The target is the bacterial toxin YoeB.

Target sequence: MKISFLEDGWHDYLYWQTQDKKTLKRINQIIKDIQRNPFDGIGKPEPLKFDLSGLWSRRINQEHRLIYQVLDNEIIIIQCRYHY

Starting minibinder: EEEEEEEESEEERRRFRRRLRRFLRRFLRAIDSGEFDDYDDDSAFDNFVLAAKLAFRRQGISTRQFRRVMRRYKRRVYRAIRRALRRFRRRARR

A model of the two together, with the target as the first chain:
Amino acid sequence: MKISFLEDGWHDYLYWQTQDKKTLKRINQIIKDIQRNPFDGIGKPEPLKFDLSGLWSRRINQEHRLIYQVLDNEIIIIQCRYHY
Amino acid sequence: EEEEEEEESEEERRRFRRRLRRFLRRFLRAIDSGEFDDYDDDSAFDNFVLAAKLAFRRQGISTRQFRRVMRRYKRRVYRAIRRALRRFRRRARR
């Protein structure tokens, strides 16, 4: 299953690589878990609704969320910093 | 000196408040229709804030700018969402 990053998701990922490696490690655990179980697993997976229907959320920690979309053969990471 | 920046951004804050209020009204209607029937208060709040952030970003409002103004209104938004969820749940128990 392919992992892709949108521009915002990649920017966030690089931010963590230089600013907080512990948080990056958590994000990597979540991405690997999504590859195994796209809709269930660590970080309280939740389908988003309203204007975000089709997207999913996992909790990185209290402040940060990883937002992703699941396609047939691909997981797209949309962002992985903040939730607001 | 710092007051100067606050005075100049007052118009931007009013515009932000208007956009946020309109967006929230749409979200509360989605709650009322049952779209969030299996969500708790925190999950519904998270969904709203993420949706608003992305929508405002498409309108040119940066994440930093969004967070700064949202800190002022998050309690009001959270309470409005919680009240709407409680109202829906009472209605759904019939």

Every structure and effect described here is a computed prediction, with no experiment to confirm it.

The valine 49 to isoleucine variant is predicted to bind the target about as well as the starting design. In the binder's second helix, Val49 rests against the target's Tyr84. Isoleucine keeps that contact and also reaches the target's His83, but the extra carbon brings no evident benefit. The starting sequence remains the working design.

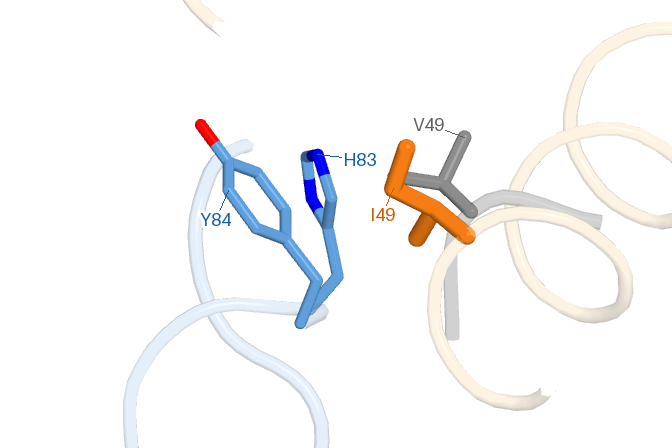
Valine 49 to isoleucine beside the target's His83 and Tyr84, with the old side chain gray, the new one orange and target residues blue. Dashes in these pictures mark polar contacts in a single prediction; the text follows the consensus of the predictions, so the two can differ.

Predicted affinity after alanine 51 to tyrosine is reduced. Ala51, in the second helix, sits against the target's Phe50 and Leu52. Tyrosine touches both and adds Asp51, but the binder's Phe23 loses the target's Phe50, and its Arg26 loses a salt bridge to Asp51. The large ring probably crowds the first helix away from this target loop. Alanine stays.

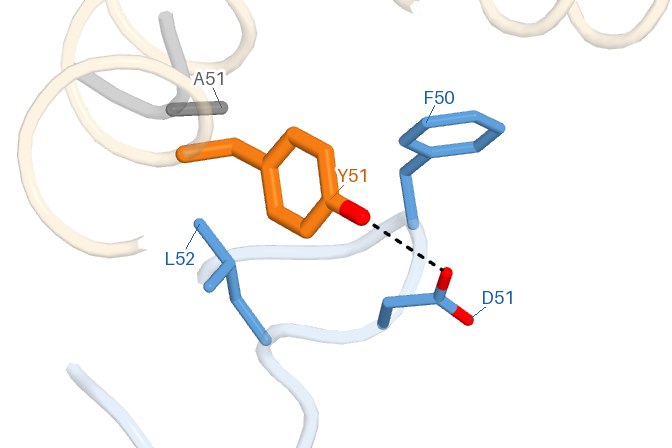
Alanine 51 to tyrosine, with the target's Phe50, Asp51 and Leu52.

As for valine 49 to isoleucine combined with leucine 50 to phenylalanine, the binder is expected to bind about as well as before. Ile49 still lies against the target's Tyr84. At binder position 50, leucine touches the target's Leu52 and Ile67, whereas phenylalanine gives up Leu52, keeps Ile67 and reaches Arg65, Gln79 and His83. Trading a hydrophobic partner for more polar neighbors may explain the lack of gain. Neither mutation is kept.

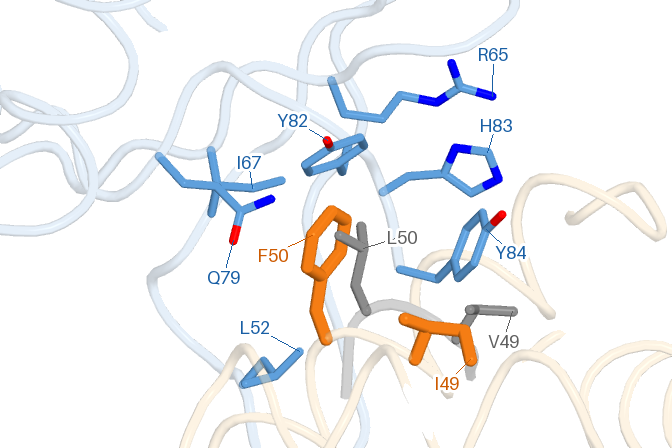
Leucine 50 to phenylalanine and valine 49 to isoleucine, amid target residues including Leu52, Arg65, Ile67, Gln79, His83 and Tyr84.

Methionine 70 to phenylalanine leaves predicted binding essentially where it was. From the third helix, Met70 leans on the target's Tyr84, which the more rigid phenylalanine only grazes. That weakening seems to cost little, but pairing two aromatic rings offers no advantage here, and the working design keeps methionine.

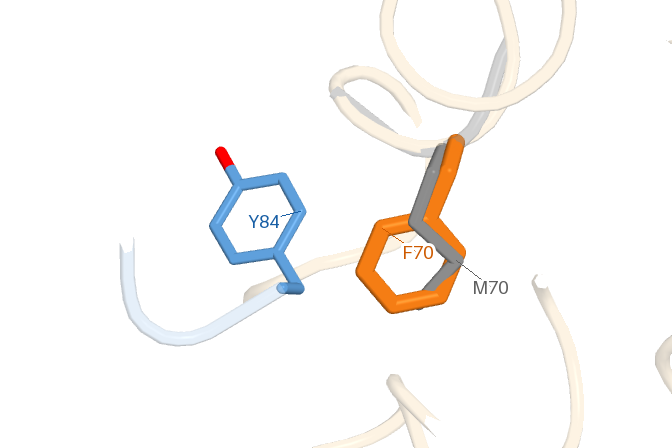
Methionine 70 to phenylalanine near the target's Tyr84, with the old binder overlaid on the new pose.

Should the binder carry asparagine 47 to valine, its affinity is predicted to fall. Asn47, in the second helix, lies along the target's Leu48 and Lys49 and hydrogen-bonds to the Lys49 backbone. Valine's side chain cannot make that bond, and it meets the target's Leu52 and Tyr84 as the binder settles into a different position. The binder's Tyr39, Asp40 and Ser43 lose polar links to the target's Pro47, Lys44 and Glu46, respectively. The asparagine appears to hold this edge of the interface in register, and it stays.

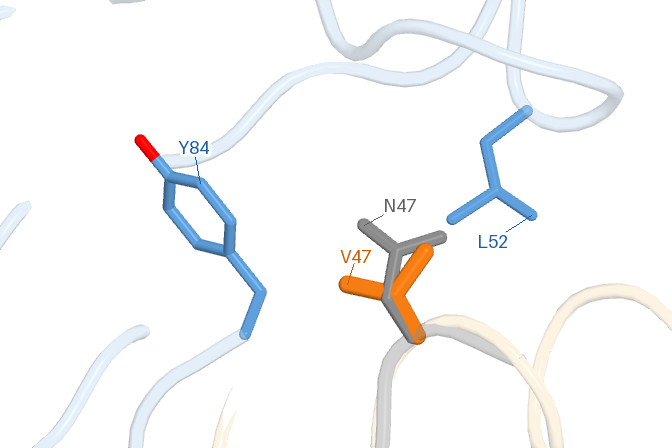
Asparagine 47 to valine with the target's Leu52 and Tyr84, the old binder overlaid on the new pose.

Following phenylalanine 23 to tyrosine and phenylalanine 36 to leucine, the binder is predicted to hold the target more tightly. In the first helix, Tyr23 preserves the ring contact with the target's Phe50 and adds a hydrogen bond to Asp51. In the following loop, Leu36 keeps the target's Lys49 but lets go of Phe50, and the binder's Glu35 loosens its hold on Lys49. A hydroxyl beside a carboxylate is a plausible source of the gain, though the two mutations cannot be separated. Both enter the working design.

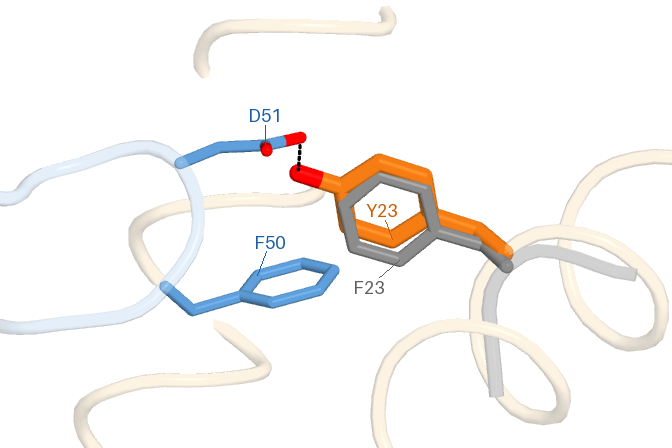
Phenylalanine 23 to tyrosine, with the target's Phe50 and Asp51.

The variant with glutamate 35 to tryptophan and lysine 74 to glutamine binds worse in the prediction. At loop position 35, both side chains only skim the target's Lys49. In the third helix, Gln74 keeps the lysine's hydrogen bond to the target's Tyr84 but no longer lies against that residue. The binder's Asp46 also loses its salt bridge to the target's Arg59. Either mutation could be responsible, and both are dropped.

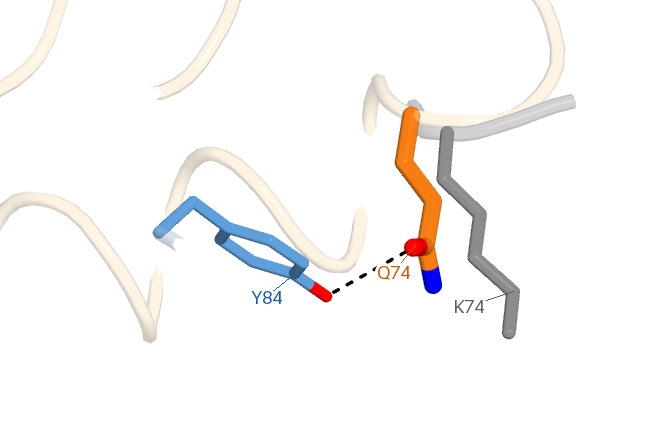
Lysine 74 to glutamine beside the target's Tyr84.

Computed affinity after alanine 51 to methionine and methionine 70 to tryptophan is sharply reduced. Each larger residue keeps its predecessor's target partner, Leu52 for position 51 and Tyr84 for position 70. Nearby, however, the binder's Tyr23 loses its hydrogen bond to the target's Asp51, and its Asp38 and Asn47 lose contacts with the target's Lys49. Crowding at position 51 would fit the earlier tyrosine result, although the tryptophan may share the blame. The working design is unchanged.

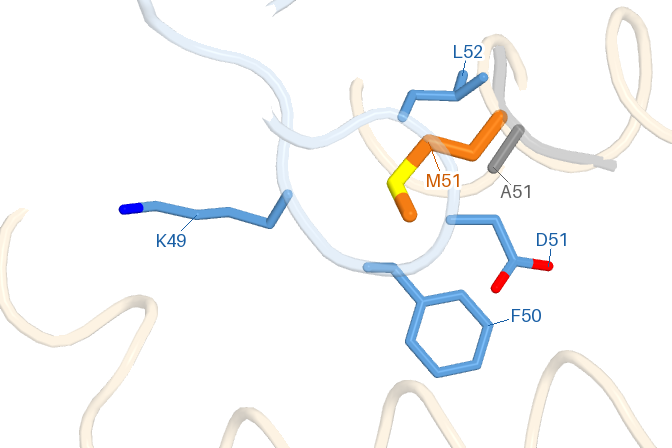
Alanine 51 to methionine, with the target's Lys49, Phe50, Asp51 and Leu52.

As for valine 49 to alanine, the binder ends up with better predicted binding. Alanine still touches the target's Tyr84, and the binder's neighboring Leu50 now reaches both Tyr84 and Leu52, while its Lys53 gains a hydrogen bond to the target's Gln79. Salt bridges to the target's Lys44 and Arg59 are lost. A smaller side chain may let the second helix fit more closely around Tyr84. Ala49 is carried forward.

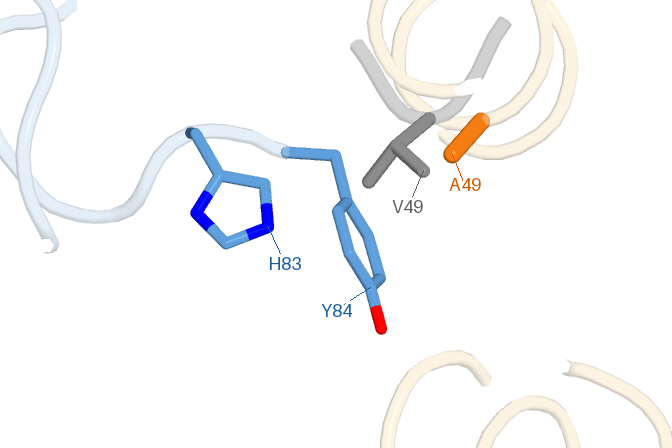
Valine 49 to alanine beside the target's His83 and Tyr84.

Alanine 49 to aspartate pushes predicted binding steeply downward. Aspartate leaves the target's Tyr84 and instead touches and hydrogen-bonds to its Tyr82. The binder's Leu50 and Lys53 lose Tyr84 as well. A negative charge seems poorly suited to the spot where that ring sits, and the new hydrogen bond does not compensate. Alanine is retained.

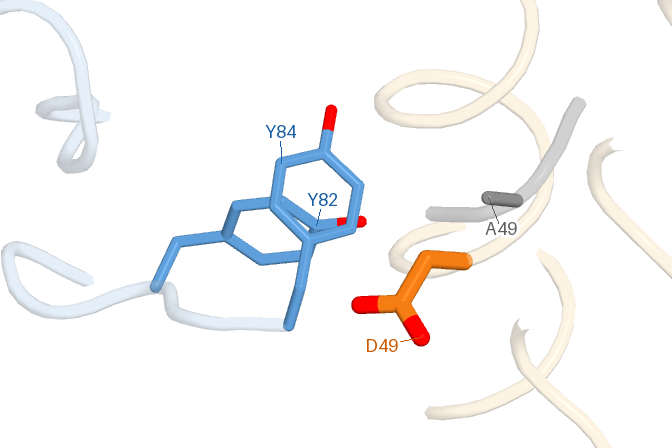
Alanine 49 to aspartate, with the target's Tyr82 and Tyr84.

With valine 69 to leucine, the binder's affinity is expected to rise. Neither residue at this third-helix position makes lasting contact with the target. Elsewhere, the binder's Phe45 gains the target's Tyr84 and its Asp46 hydrogen-bonds to His83, while its Arg67 lets go of Tyr84. The effect is presumably indirect: leucine favors helices more than valine does and may adjust how the binder's helices fit together. Leu69 joins the working design.

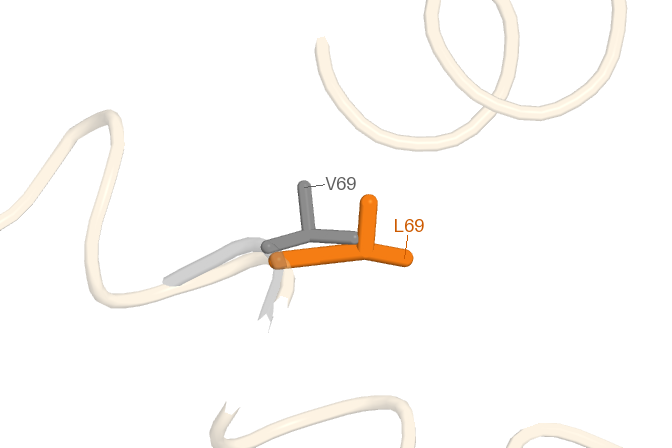
Valine 69 to leucine, with the old binder overlaid on the new pose and no target residue near enough to draw.

Following aspartate 46 to arginine, the binder is predicted to bind as tightly as the working design. Asp46, in the second helix, touches and hydrogen-bonds to the target's His83. Arginine keeps the touch, loses the bond and brings a positive charge near the target's Arg65. The contacts do not explain why this carries no penalty, though a long, flexible side chain may be able to ease the repulsion. Aspartate stays.

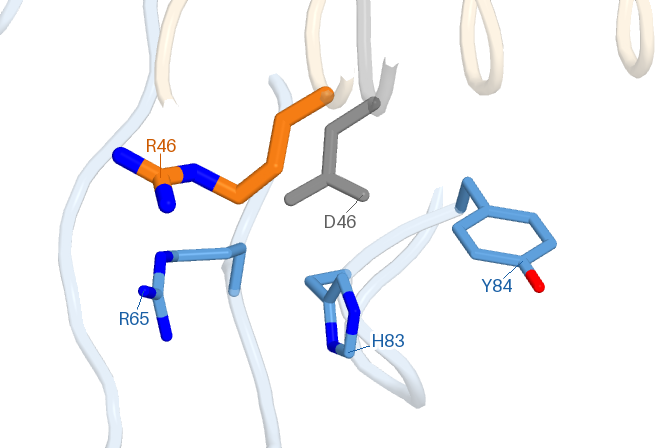
Aspartate 46 to arginine, with the target's Arg65, His83 and Tyr84.

The variant with glutamate 4 to aspartate and phenylalanine 16 to tyrosine is predicted to bind worse. Position 4 in the opening loop and position 16 in the first helix have no consistent target partner, before or after. The binder's Asp46 swaps the target's His83 for Arg65, and its Ala51 loses the target's Phe50, but these distant changes give no clear explanation. Neither mutation is adopted.

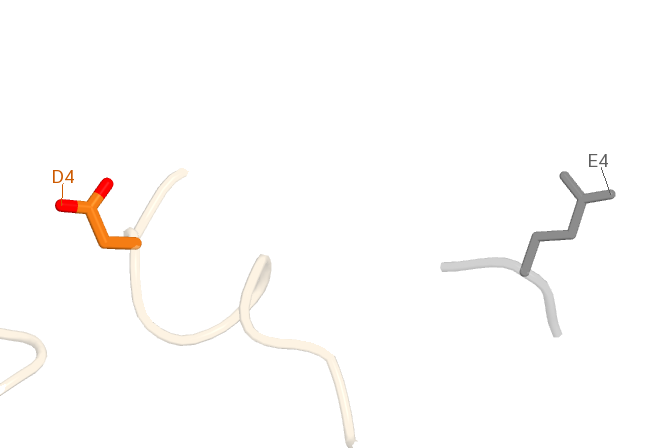
Glutamate 4 to aspartate, with the old binder overlaid on the new pose and no target residue within drawing range.

Modelled affinity after alanine 49 to isoleucine is greatly reduced. Both residues touch the target's Tyr84, and the binder's Ala51 loses the target's Phe50, which hardly accounts for so large a drop. Isoleucine was neutral earlier, but it was then replacing valine, another branched residue, in a different background. Together the results suggest that this position does best with very little bulk. Ala49 remains.

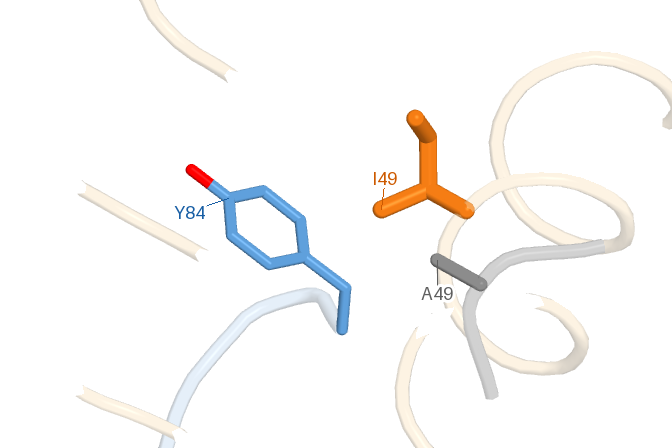
Alanine 49 to isoleucine against the target's Tyr84.

As for leucine 54 to phenylalanine with arginine 82 to lysine, the binder comes out binding better in the prediction. In the second helix, Leu54 only brushes the target's Leu52 and Leu55, whereas phenylalanine sits firmly against Leu52. Binder position 82, in the third helix, stays clear of the target with either residue. The binder's Asp40, Ser43 and Asp46 regain polar links to the target's Lys44, Glu46 and Arg65, respectively. Fuller hydrophobic contact is the likelier cause, though it is not tested alone. Both mutations pass into the working design.

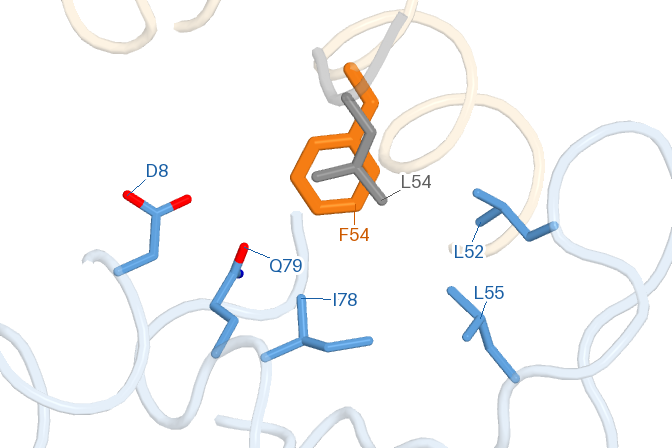
Leucine 54 to phenylalanine, with the target's Asp8, Leu52, Leu55, Ile78 and Gln79.

Phenylalanine 45 to tyrosine together with phenylalanine 66 to valine moves predicted binding downward. The two phenylalanines, from the second and third helices, both touch the target's Tyr84, and neither replacement stays in contact with the target. The binder's links to the target's Lys44 and Glu46 also disappear. Stripping hydrophobic cover from Tyr84 probably matters, but each mutation's share is unknown. Both phenylalanines are kept.

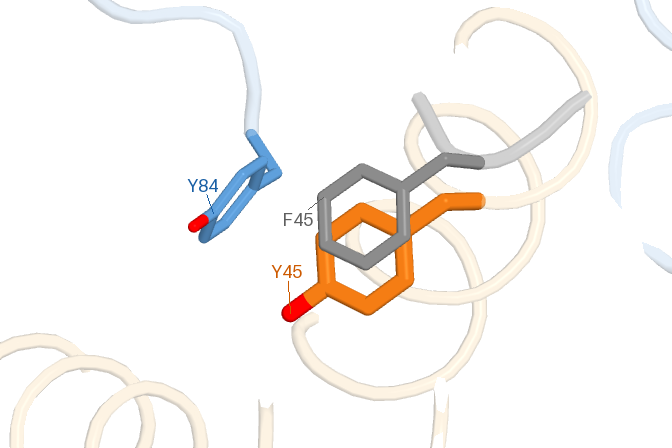
Phenylalanine 45 to tyrosine near the target's Tyr84.

Should the binder carry phenylalanine 45 to tyrosine and leucine 50 to methionine, its affinity is expected to fall steeply. Here Tyr45 keeps contact with the target's Tyr84 and hydrogen-bonds to its backbone, while the binder's Lys53 and Arg67 lose their bonds to that backbone. Met50 retains only Ile67 of the leucine's target partners, giving up Leu52 and Tyr84. The tyrosine may displace useful bonds, or methionine may fill the hydrophobic site poorly. The pair is set aside.

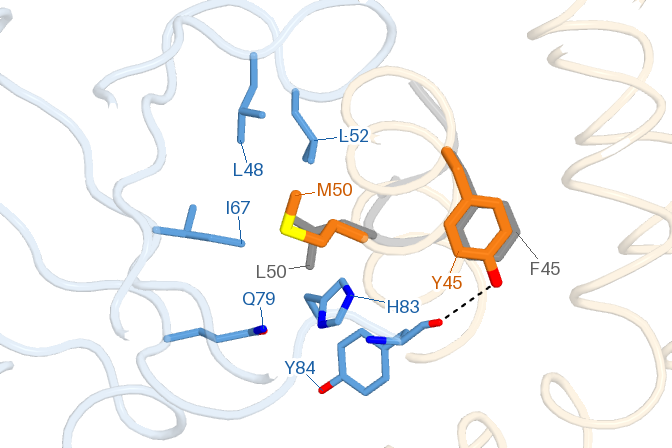
Leucine 50 to methionine and phenylalanine 45 to tyrosine, amid target residues including Leu52, Ile67 and Tyr84.

Following tyrosine 23 to serine, the binder is predicted to bind less tightly. Tyr23 covers the target's Phe50 and hydrogen-bonds to Asp51, and serine does neither. A hydroxyl alone seems insufficient without the ring that supplies hydrophobic surface and carries it within reach. Tyrosine stays.

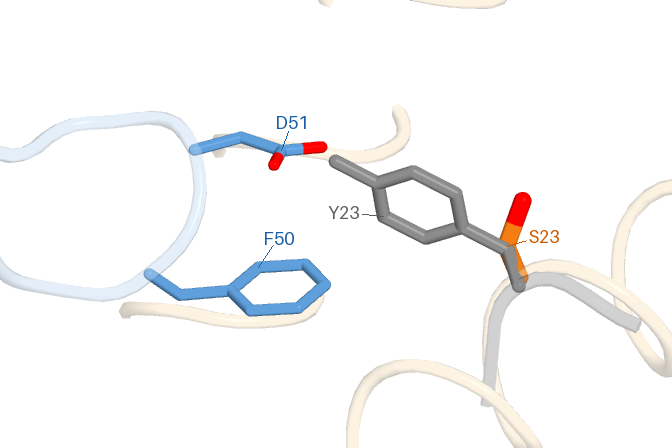
Tyrosine 23 to serine, with the target's Phe50 and Asp51.

The best design overall carries Tyr23, Leu36, Ala49, Phe54, Leu69 and Lys82. It is predicted to bind far better than the starting design, and its interface is modelled with confidence.

Final sequence: EEEEEEEESEEERRRFRRRLRRYLRRFLRAIDSGELDDYDDDSAFDNFALAAKFAFRRQGISTRQFRRLMRRYKRRVYRAIKRALRRFRRRARR

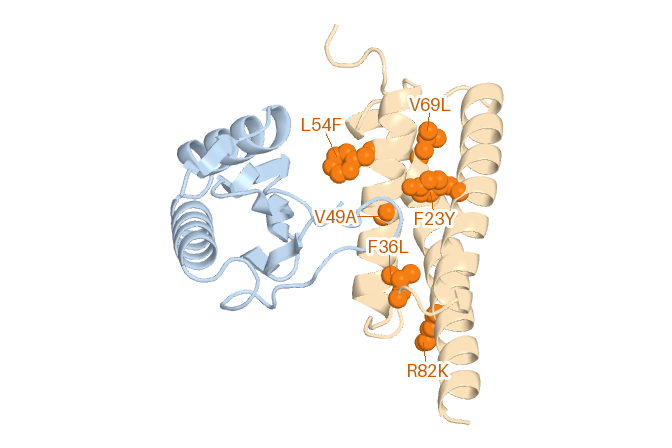
The final complex, with the target pale blue, the binder pale orange and side chains that differ from the start as orange spheres.

The predictions favor a binder that grips two regions of YoeB. One is the loop from Lys44 to Leu52. There the binder's Tyr23, Phe27 and Ala30 cover the target's Phe50, while its Tyr23 and Arg26 offer polar partners to the target's Asp51. Binder position 23 favors an aromatic ring, and position 47 favors asparagine, which can bond to the target's Lys49 backbone. The target's Leu52 suits hydrophobic partners, here leucine at binder position 50 and phenylalanine at 54, with a small alanine at 51.

The other region is the target's terminal Tyr84, surrounded by the binder's Phe45, Leu50, Phe66 and Met70, with its backbone held by the binder's Lys53 and Arg67. Position 49 favors alanine, and leucine at 69 appears to help from behind the interface. The predictions disfavor branched or acidic residues at 49, bulk at 51, valine at 47 and serine at 23, as well as both combinations containing tyrosine at 45. Salt bridges around the rim come and go without tracking the outcome, so a close fit around the target's Phe50, Leu52 and Tyr84 looks like the better guide.